# A nanobody against a histidine kinase N-terminal domain-containing protein

The surface this nanobody covers combines strands, nearby loops and helices, with hydrophobic side chains lying among charged ones. It belongs to a histidine kinase N-terminal domain-containing protein from Eubacteriales, and the sequence shown may be a single domain of that protein.

Target sequence: MTNTIKKISTAQTYLNNNEIEKIIEVSKSLDLMASFYEADVFIDVLSKFDDEAIVVAHGRPKEKSMYCENVIGKKALIENEPGVIKCLKTGERVRDIKALTQEYKLVKQNIQPITLDDKVLAVLIVEKDISSEVKNAFNASEDEENKN

Starting nanobody (VHH): QVQLQESGGGLVQAGGSLRLSCAASGGTSGIISMGWFRQAPGKEREFVAASIVVADITYYADSVRGRFTISRDNAKNTVYLEMNSLKPEDTAVYYCAAGTNPDNLGPEPENFDFWGQGTQVTVSS

This is the structural model for those sequences.
């Protein structure tokens, strides 16, 4: 995790060594955060080349991650994860935003900036699957239509 | 059952634009995603664009990103594909598709349960 964060951040960002070390420090707690929230947790950085987010770290929940494959180094596109790009560019927290993951899962994201001296270095993302909430909403709507 | 009807296909010169429509009818309450696929002669059917209608999320194949825009009119159960900067390579039969399973939102044809009959788009050089 540490070598991967350093490699990607050096190649894809303007972050300096102190800034990258801040991201590495936060990353050491990702698995604990994932277990506490019972959710997948990510750190993303903004690419200097194309205004896209790149995953640099992934904390997996102990029981079941939504992710089957390794997504570290993959891009998050603005049309799929608009809250991630917004937080990276503005530093504003984003809560309860819907997104489509790289594995095409519908999630709700809470997104918070990782900063040093008021500069946004990266974002911390907590993702929860909302497929069950969508299925329950359709079942309720279908029942109402059948009665009418 | 759900029925999908495409319209708006035709012949257009390279660099031109077309707007496709797909109207859904018959038991549409279970539709969570709608999208477009295309198939050129001798090729496999390929994904173009999709709208996750329950979440206001859209996504595109790399070959059309920036040139095509998918949108929808929920009041009419209709999705549109605005195709700009058309190339001869975009020549194909375009199919509308609809999916009903929130666990199957990816671009594979198997994730879509209902299909239209297709509309021809021909881009002349």

Residues are numbered sequentially along each chain, not by an antibody scheme. All structures and effects here are computed, and none has been confirmed by experiment. Each variant is built on the working design, the best one so far, and is compared with it.

## The CDR1 and CDR3 loops

Binder Ser29, in CDR1, forms a hydrogen bond with Glu145 on a target helix. What does p.Ser29Lys do?

Prediction: The modelled interaction is about as strong as before, and the edit is not kept. Lysine rests against Glu145 in place of the hydrogen bond. Despite their opposite charges, the two form no salt bridge.

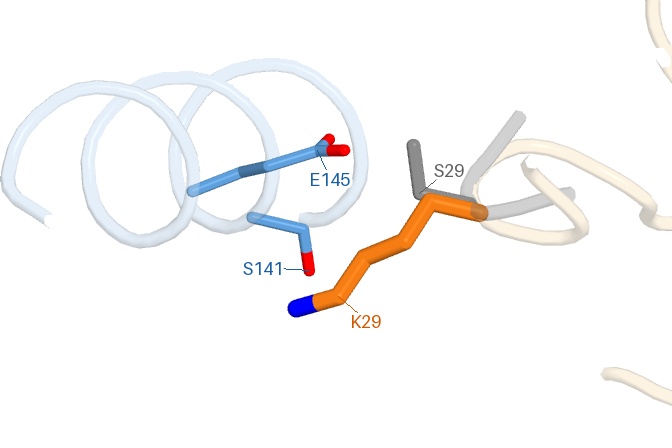
Close-up of p.Ser29Lys near target Ser141 and Glu145, with the old side chain in gray, the new one in orange and target residues in blue. Only one of the repeated predictions is pictured each time, with dashes for its possible hydrogen bonds; the text goes by what most predictions agree on, which may be fewer bonds.

Binder Pro107, in CDR3, lies against Tyr104 on a target strand. How does p.Pro107Phe fare?

Prediction: Predicted affinity holds steady, so the working design stays as it is. Phenylalanine reaches target Leu100 as well as Tyr104. Elsewhere, binder Val54 meets target Val134, and binder Tyr59 and Tyr60 engage target Asn80. However, binder Val54 and Ala55 lose contacts with target Lys98, and Tyr59 leaves Tyr104, so gains and losses may cancel.

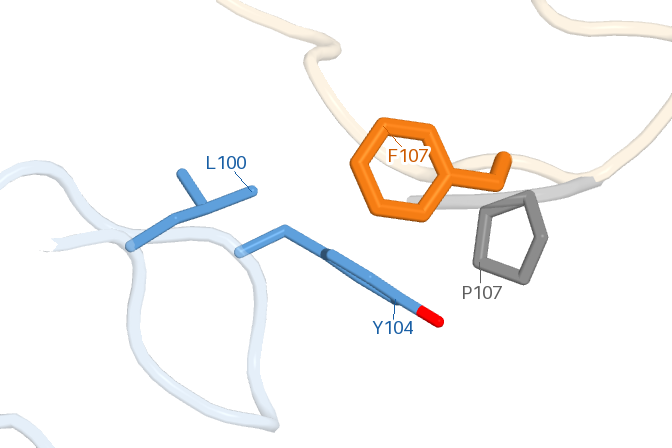
Close-up of p.Pro107Phe with target Leu100 and Tyr104.

Binder Asn101, in CDR3, only grazes target Lys135. What follows from placing a negative charge there with p.Asn101Glu?

Prediction: The variant is predicted to bind about as tightly, and it is set aside. Glutamate also stays at the fringe of Lys135, apparently too loosely placed to pair with it. A new backbone hydrogen bond from binder Pro102 to target Ser131 brings no clear benefit.

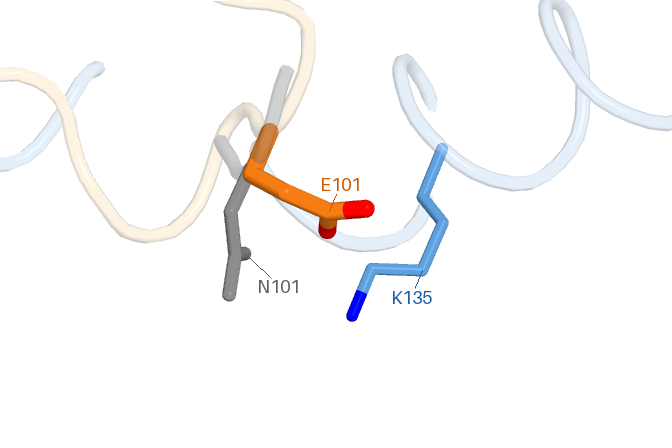
Close-up of p.Asn101Glu with target Lys135.

Binder Pro107 still sits against target Tyr104. What happens with the aliphatic side chain of p.Pro107Leu?

Prediction: The modelled interaction gets stronger, and this variant becomes the working design. Leucine touches target Leu100 and Tyr104. The surrounding changes match those seen with phenylalanine, including a backbone hydrogen bond from binder Tyr60 to target Asn80. Contacts alone therefore do not explain the difference, though a smaller, flexible side chain may fit more comfortably than a rigid ring.

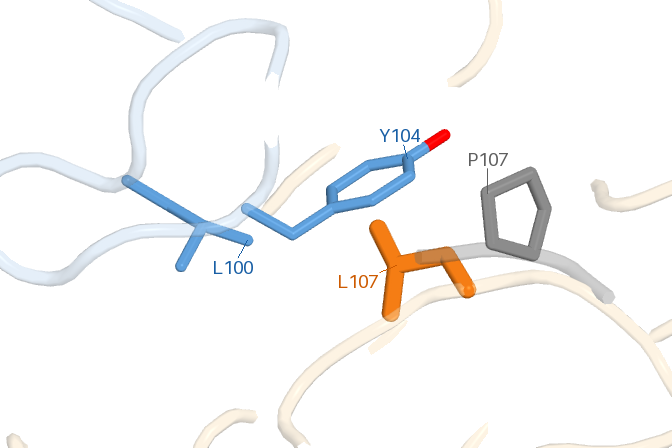
Close-up of p.Pro107Leu with target Leu100 and Tyr104.

## CDR1 and CDR2 along the helix and strands

Binder Ile32, in CDR1, leans on the ring of Phe138 in a target helix. What is the effect of its isomer, in p.Ile32Leu?

Prediction: Predicted affinity falls, and Ile32 stays. Leucine still contacts Phe138, but binder Ile52 and Leu105 both lose touch with target Leu100. Moving the branch point of the side chain probably disturbs how the neighbouring loops settle.

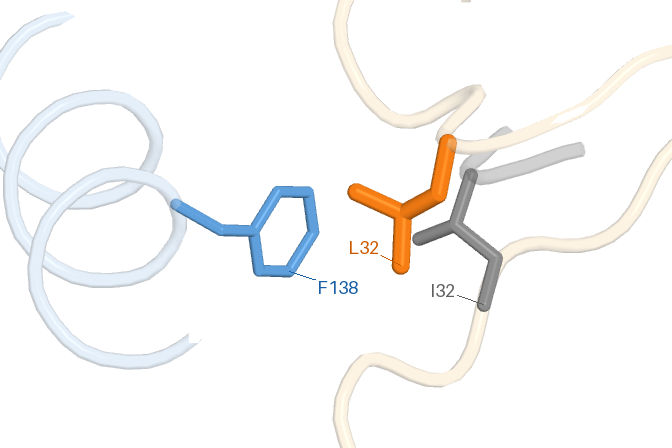
Close-up of p.Ile32Leu with target Phe138.

In the working design, binder Ala55 of CDR2 touches Leu106 on a target strand. How does the larger side chain of p.Ala55Ile perform?

Prediction: This variant is predicted to bind more weakly and is dropped. Isoleucine keeps Leu106 and adds target Val134, yet binder Ile52 and Leu105 again come away from target Leu100. The added bulk may prop the surfaces apart, costing more than the new contact returns.

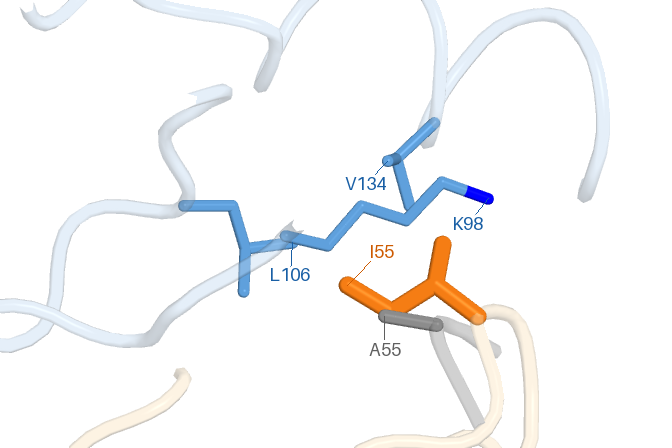
Close-up of p.Ala55Ile with target Lys98, Leu106 and Val134.

Binder Ser29 now only brushes target Phe138, Glu142 and Glu145. What does p.Ser29Lys do in this setting?

Prediction: There is no appreciable change in predicted affinity, and serine remains. Lysine skims the same residues plus target Asn146, while binder Arg65 gains contact with target Glu79. Position 29 seems too peripheral for the charge to matter much.

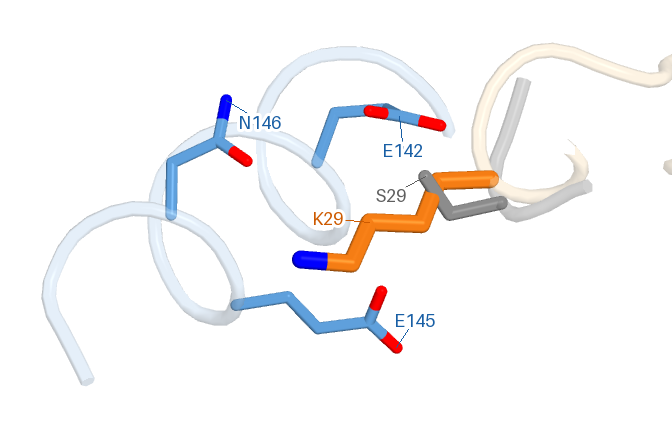
Close-up of p.Ser29Lys with target Glu142, Glu145 and Asn146.

Binder Tyr59, in CDR2, lies against target Asn80 and Leu100. What comes of p.Tyr59Arg?

Prediction: The modelled interaction gets far weaker, and the edit is discarded. The variant cannot be placed reliably on the target, so there are no new contacts to interpret. A flexible, charged side chain is plausibly a poor substitute for a ring that covers hydrophobic Leu100.

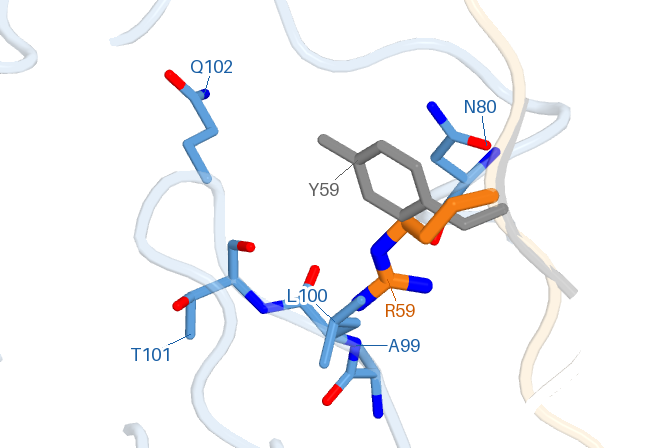
Close-up of p.Tyr59Arg laid onto the earlier design's pose, with target Asn80, Ala99, Leu100, Thr101 and Gln102.

Binder Ile57, in CDR2, runs along the target strand residues Lys98, Ala99 and Leu100. What does shortening it with p.Ile57Val do?

Prediction: Binding is predicted to stay much the same, so Ile57 is retained. Valine keeps those partners, and both it and binder Ile52 pick up target Leu106. The similar branched shape appears to serve about equally well.

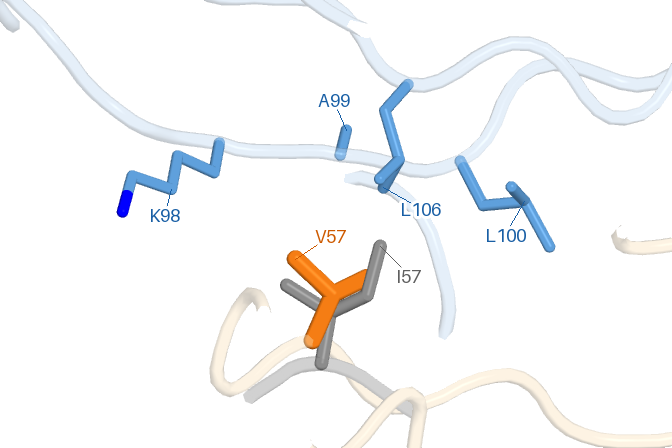
Close-up of p.Ile57Val with target Lys98, Ala99, Leu100 and Leu106.

## CDR3 between strand and helix

Binder Leu105, in CDR3, contacts target Leu100 and Leu106. How does an aromatic ring fare here, in p.Leu105Phe?

Prediction: Predicted affinity rises, and Phe105 joins Leu107 in the working design. The ring sits against target Leu106 but gives up Leu100, so the list of partners does not account for the gain. A broad, flat side chain may cover this hydrophobic spot more fully.

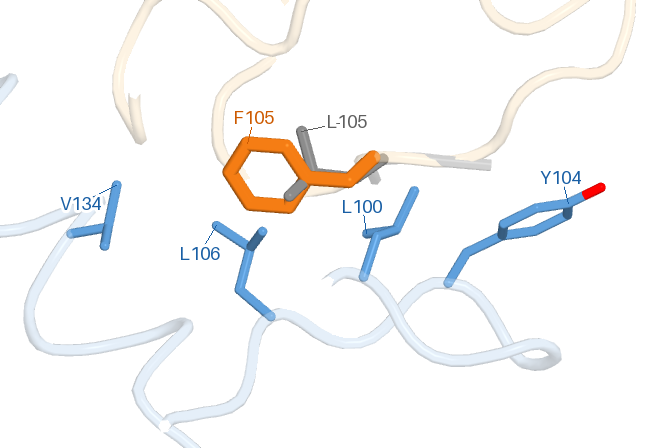
Close-up of p.Leu105Phe with target Leu100, Tyr104, Leu106 and Val134.

Binder Pro102, also in CDR3, rests on the target helix at Lys135 and Phe138. What is the result of p.Pro102Ile?

Prediction: The variant is predicted to bind more tightly and takes over as the working design. Isoleucine keeps both partners, and may fit better against the phenylalanine ring and the lysine's hydrocarbon stem while freeing the backbone from proline's constraint.

Other contacts shift too, which leaves the cause uncertain. Binder framework Arg65 trades its salt bridge with target Glu79 for one with Asp51 and settles against Glu52, a target residue that the like-charged binder Asp62 also approaches. Binder Ile57 leaves target Leu100, and binder Asp103 loses its close packing with target Lys135.

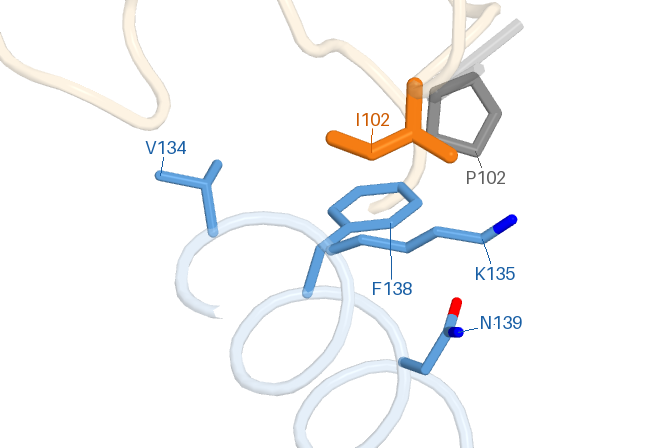
Close-up of p.Pro102Ile with target Val134, Lys135, Phe138 and Asn139.

## The strand face and the helix edge

Binder Ile57 now touches target Lys98 and Ala99. How does p.Ile57Val behave in this arrangement?

Prediction: The modelled interaction is essentially unchanged, and the edit is not adopted. Valine contacts target Lys98, Ala99, Leu100 and Leu106, and binder Ile52 also reaches Leu106. Touching more residues need not mean a better fit overall.

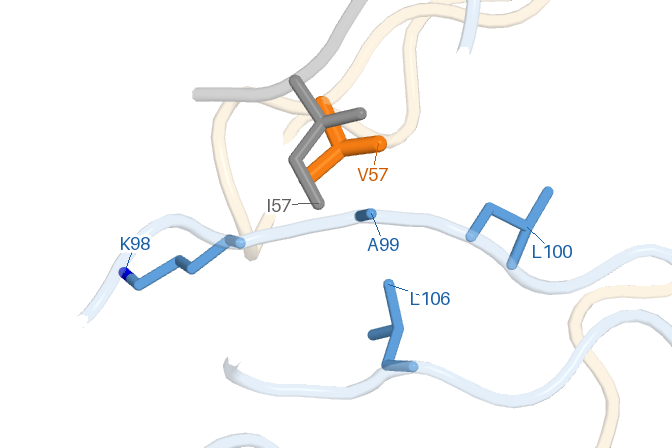
Close-up of p.Ile57Val with target Lys98, Ala99, Leu100 and Leu106.

Binder Ser29 makes only glancing contact with target Phe138 and Glu145. What does p.Ser29Arg change?

Prediction: Predicted affinity stays level, leaving the working design unaltered. Arginine lies against Glu145 and forms a salt bridge with it, and binder Asp62 is no longer close to target Glu52. Both changes look favorable, but an exposed ion pair may barely repay the cost of shedding water and fixing a long side chain in place.

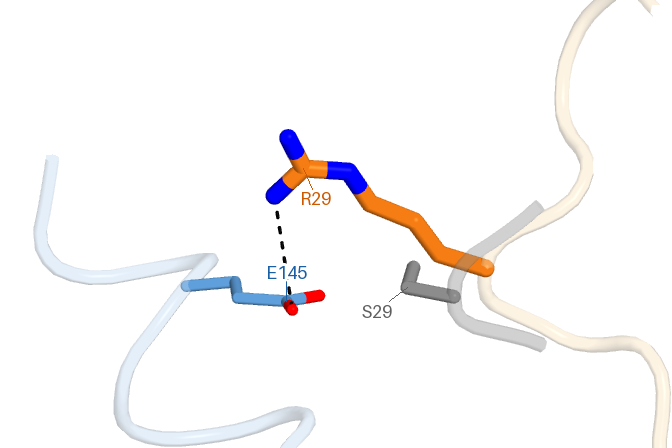
Close-up of p.Ser29Arg with target Glu145.

Binder Leu107 sits against target Tyr104. What happens when p.Leu107Tyr puts a second tyrosine there?

Prediction: Predicted affinity falls sharply, so leucine stays. No dependable binding arrangement emerges. Phenylalanine was tolerated here earlier, so a ring alone is an unlikely explanation. The added hydroxyl may be hard to accommodate, or the CDR3 edits made since then may leave less room.

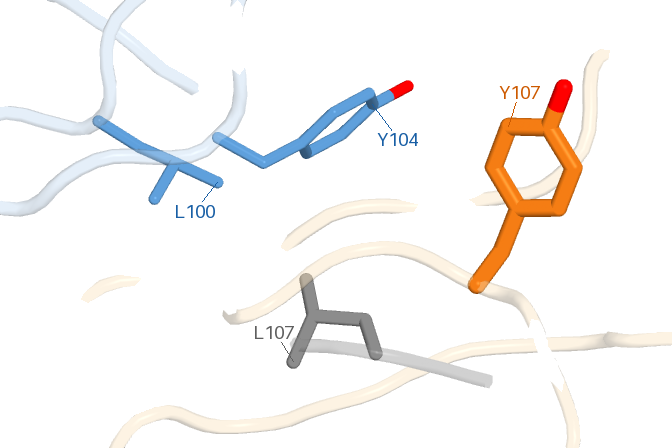
Close-up of p.Leu107Tyr with target Leu100 and Tyr104.

Binder Tyr59 continues to span target Asn80 and Leu100. How does p.Tyr59Arg fare alongside the current CDR3?

Prediction: The modelled interaction gets weaker, and Tyr59 is kept. This time the complex can be modelled: arginine contacts Asn80 and hydrogen bonds to the backbone of Leu100, but no longer packs against that leucine. Binder Arg65 swaps its salt bridge with target Asp51 for a hydrogen bond to the backbone of Asp50, binder Glu108 hydrogen bonds to target Tyr104, and binder Asp62 moves off target Glu52. The new polar contacts apparently cannot replace the ring's hydrophobic cover.

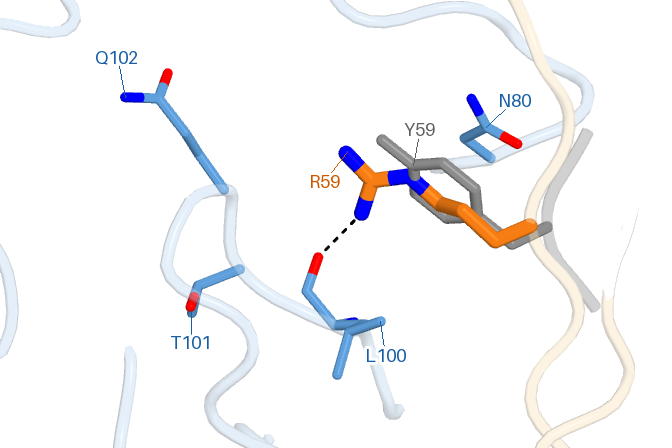
Close-up of p.Tyr59Arg with target Asn80, Leu100, Thr101 and Gln102.

Binder Gly106, in CDR3, lies just within reach of target Tyr104. What is the effect of p.Gly106Trp?

Prediction: The variant is predicted to bind far more weakly and is not carried forward. Its position on the target is too uncertain to read contacts from. The loop may need glycine's backbone freedom, or there may be no space for so large a ring.

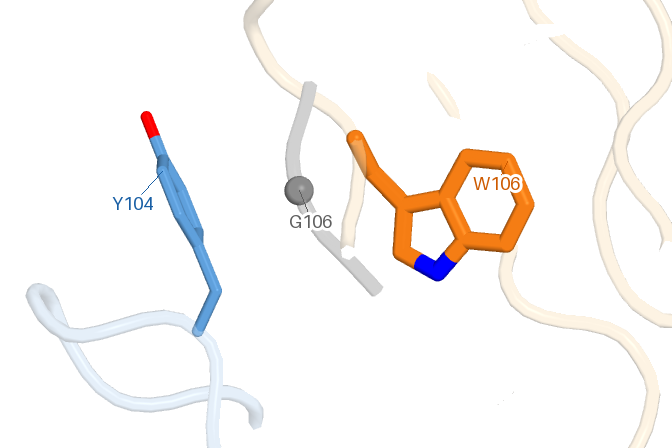
Close-up of p.Gly106Trp laid onto the earlier design's pose, with target Tyr104.

Binder Ile57 lies along target Lys98 and Ala99. What does enlarging it with p.Ile57Trp do?

Prediction: The modelled interaction gets much weaker, and isoleucine remains. The model settles on no trustworthy complex. Since valine was tolerated, the likely problem is tryptophan's bulk in a place suited to compact, branched side chains.

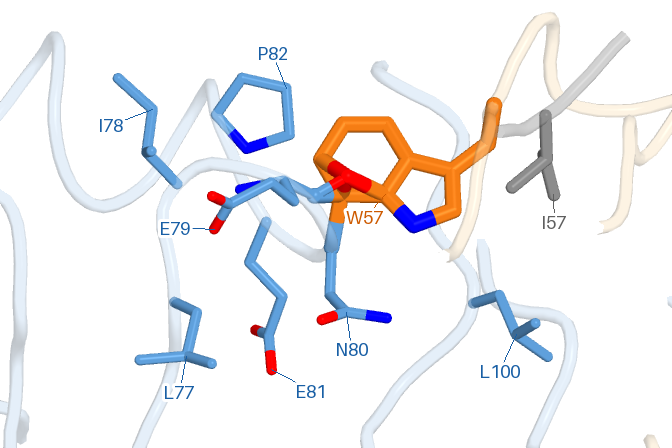
Close-up of p.Ile57Trp with target Leu77, Ile78, Glu79, Asn80, Glu81, Pro82 and Leu100.

## The interface as a whole

The best design carries p.Pro102Ile/p.Leu105Phe/p.Pro107Leu, all in CDR3. It is predicted to bind far more tightly than the starting nanobody, and its interface is modelled with confidence.

Final sequence: QVQLQESGGGLVQAGGSLRLSCAASGGTSGIISMGWFRQAPGKEREFVAASIVVADITYYADSVRGRFTISRDNAKNTVYLEMNSLKPEDTAVYYCAAGTNIDNFGLEPENFDFWGQGTQVTVSS

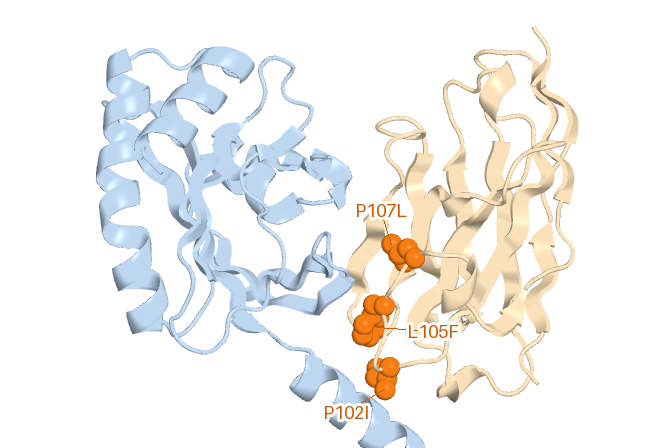
The whole final complex, with the target in pale blue, the binder in pale orange and the side chains that differ from the start as orange spheres.

The predictions favor well-fitted hydrophobic cover of target Leu100, Tyr104 and Leu106 on the strands, and of Val134 and Phe138 on the helix. In CDR3, that means isoleucine at 102 against target Lys135 and Phe138, phenylalanine at 105 against Leu106, and leucine at 107 against Tyr104. In the other loops, the predictions favor isoleucine at 32, a small residue at 55, isoleucine or valine at 57, and tyrosine at 59.

Binder Ile52 and Val54 add to this cover, while Asp103 pairs with target Lys135, Arg65 pairs with target Asp51 and Glu52, and Tyr60 and Gly66 make backbone hydrogen bonds with target Asn80 and Glu79. These binder positions were never edited, so their individual worth is unknown.

Added charge at binder position 29 or 101 brings no predicted gain. The changes to avoid, by these predictions, are leucine at 32, isoleucine at 55, arginine at 59, tryptophan at 57 or 106, and tyrosine at 107.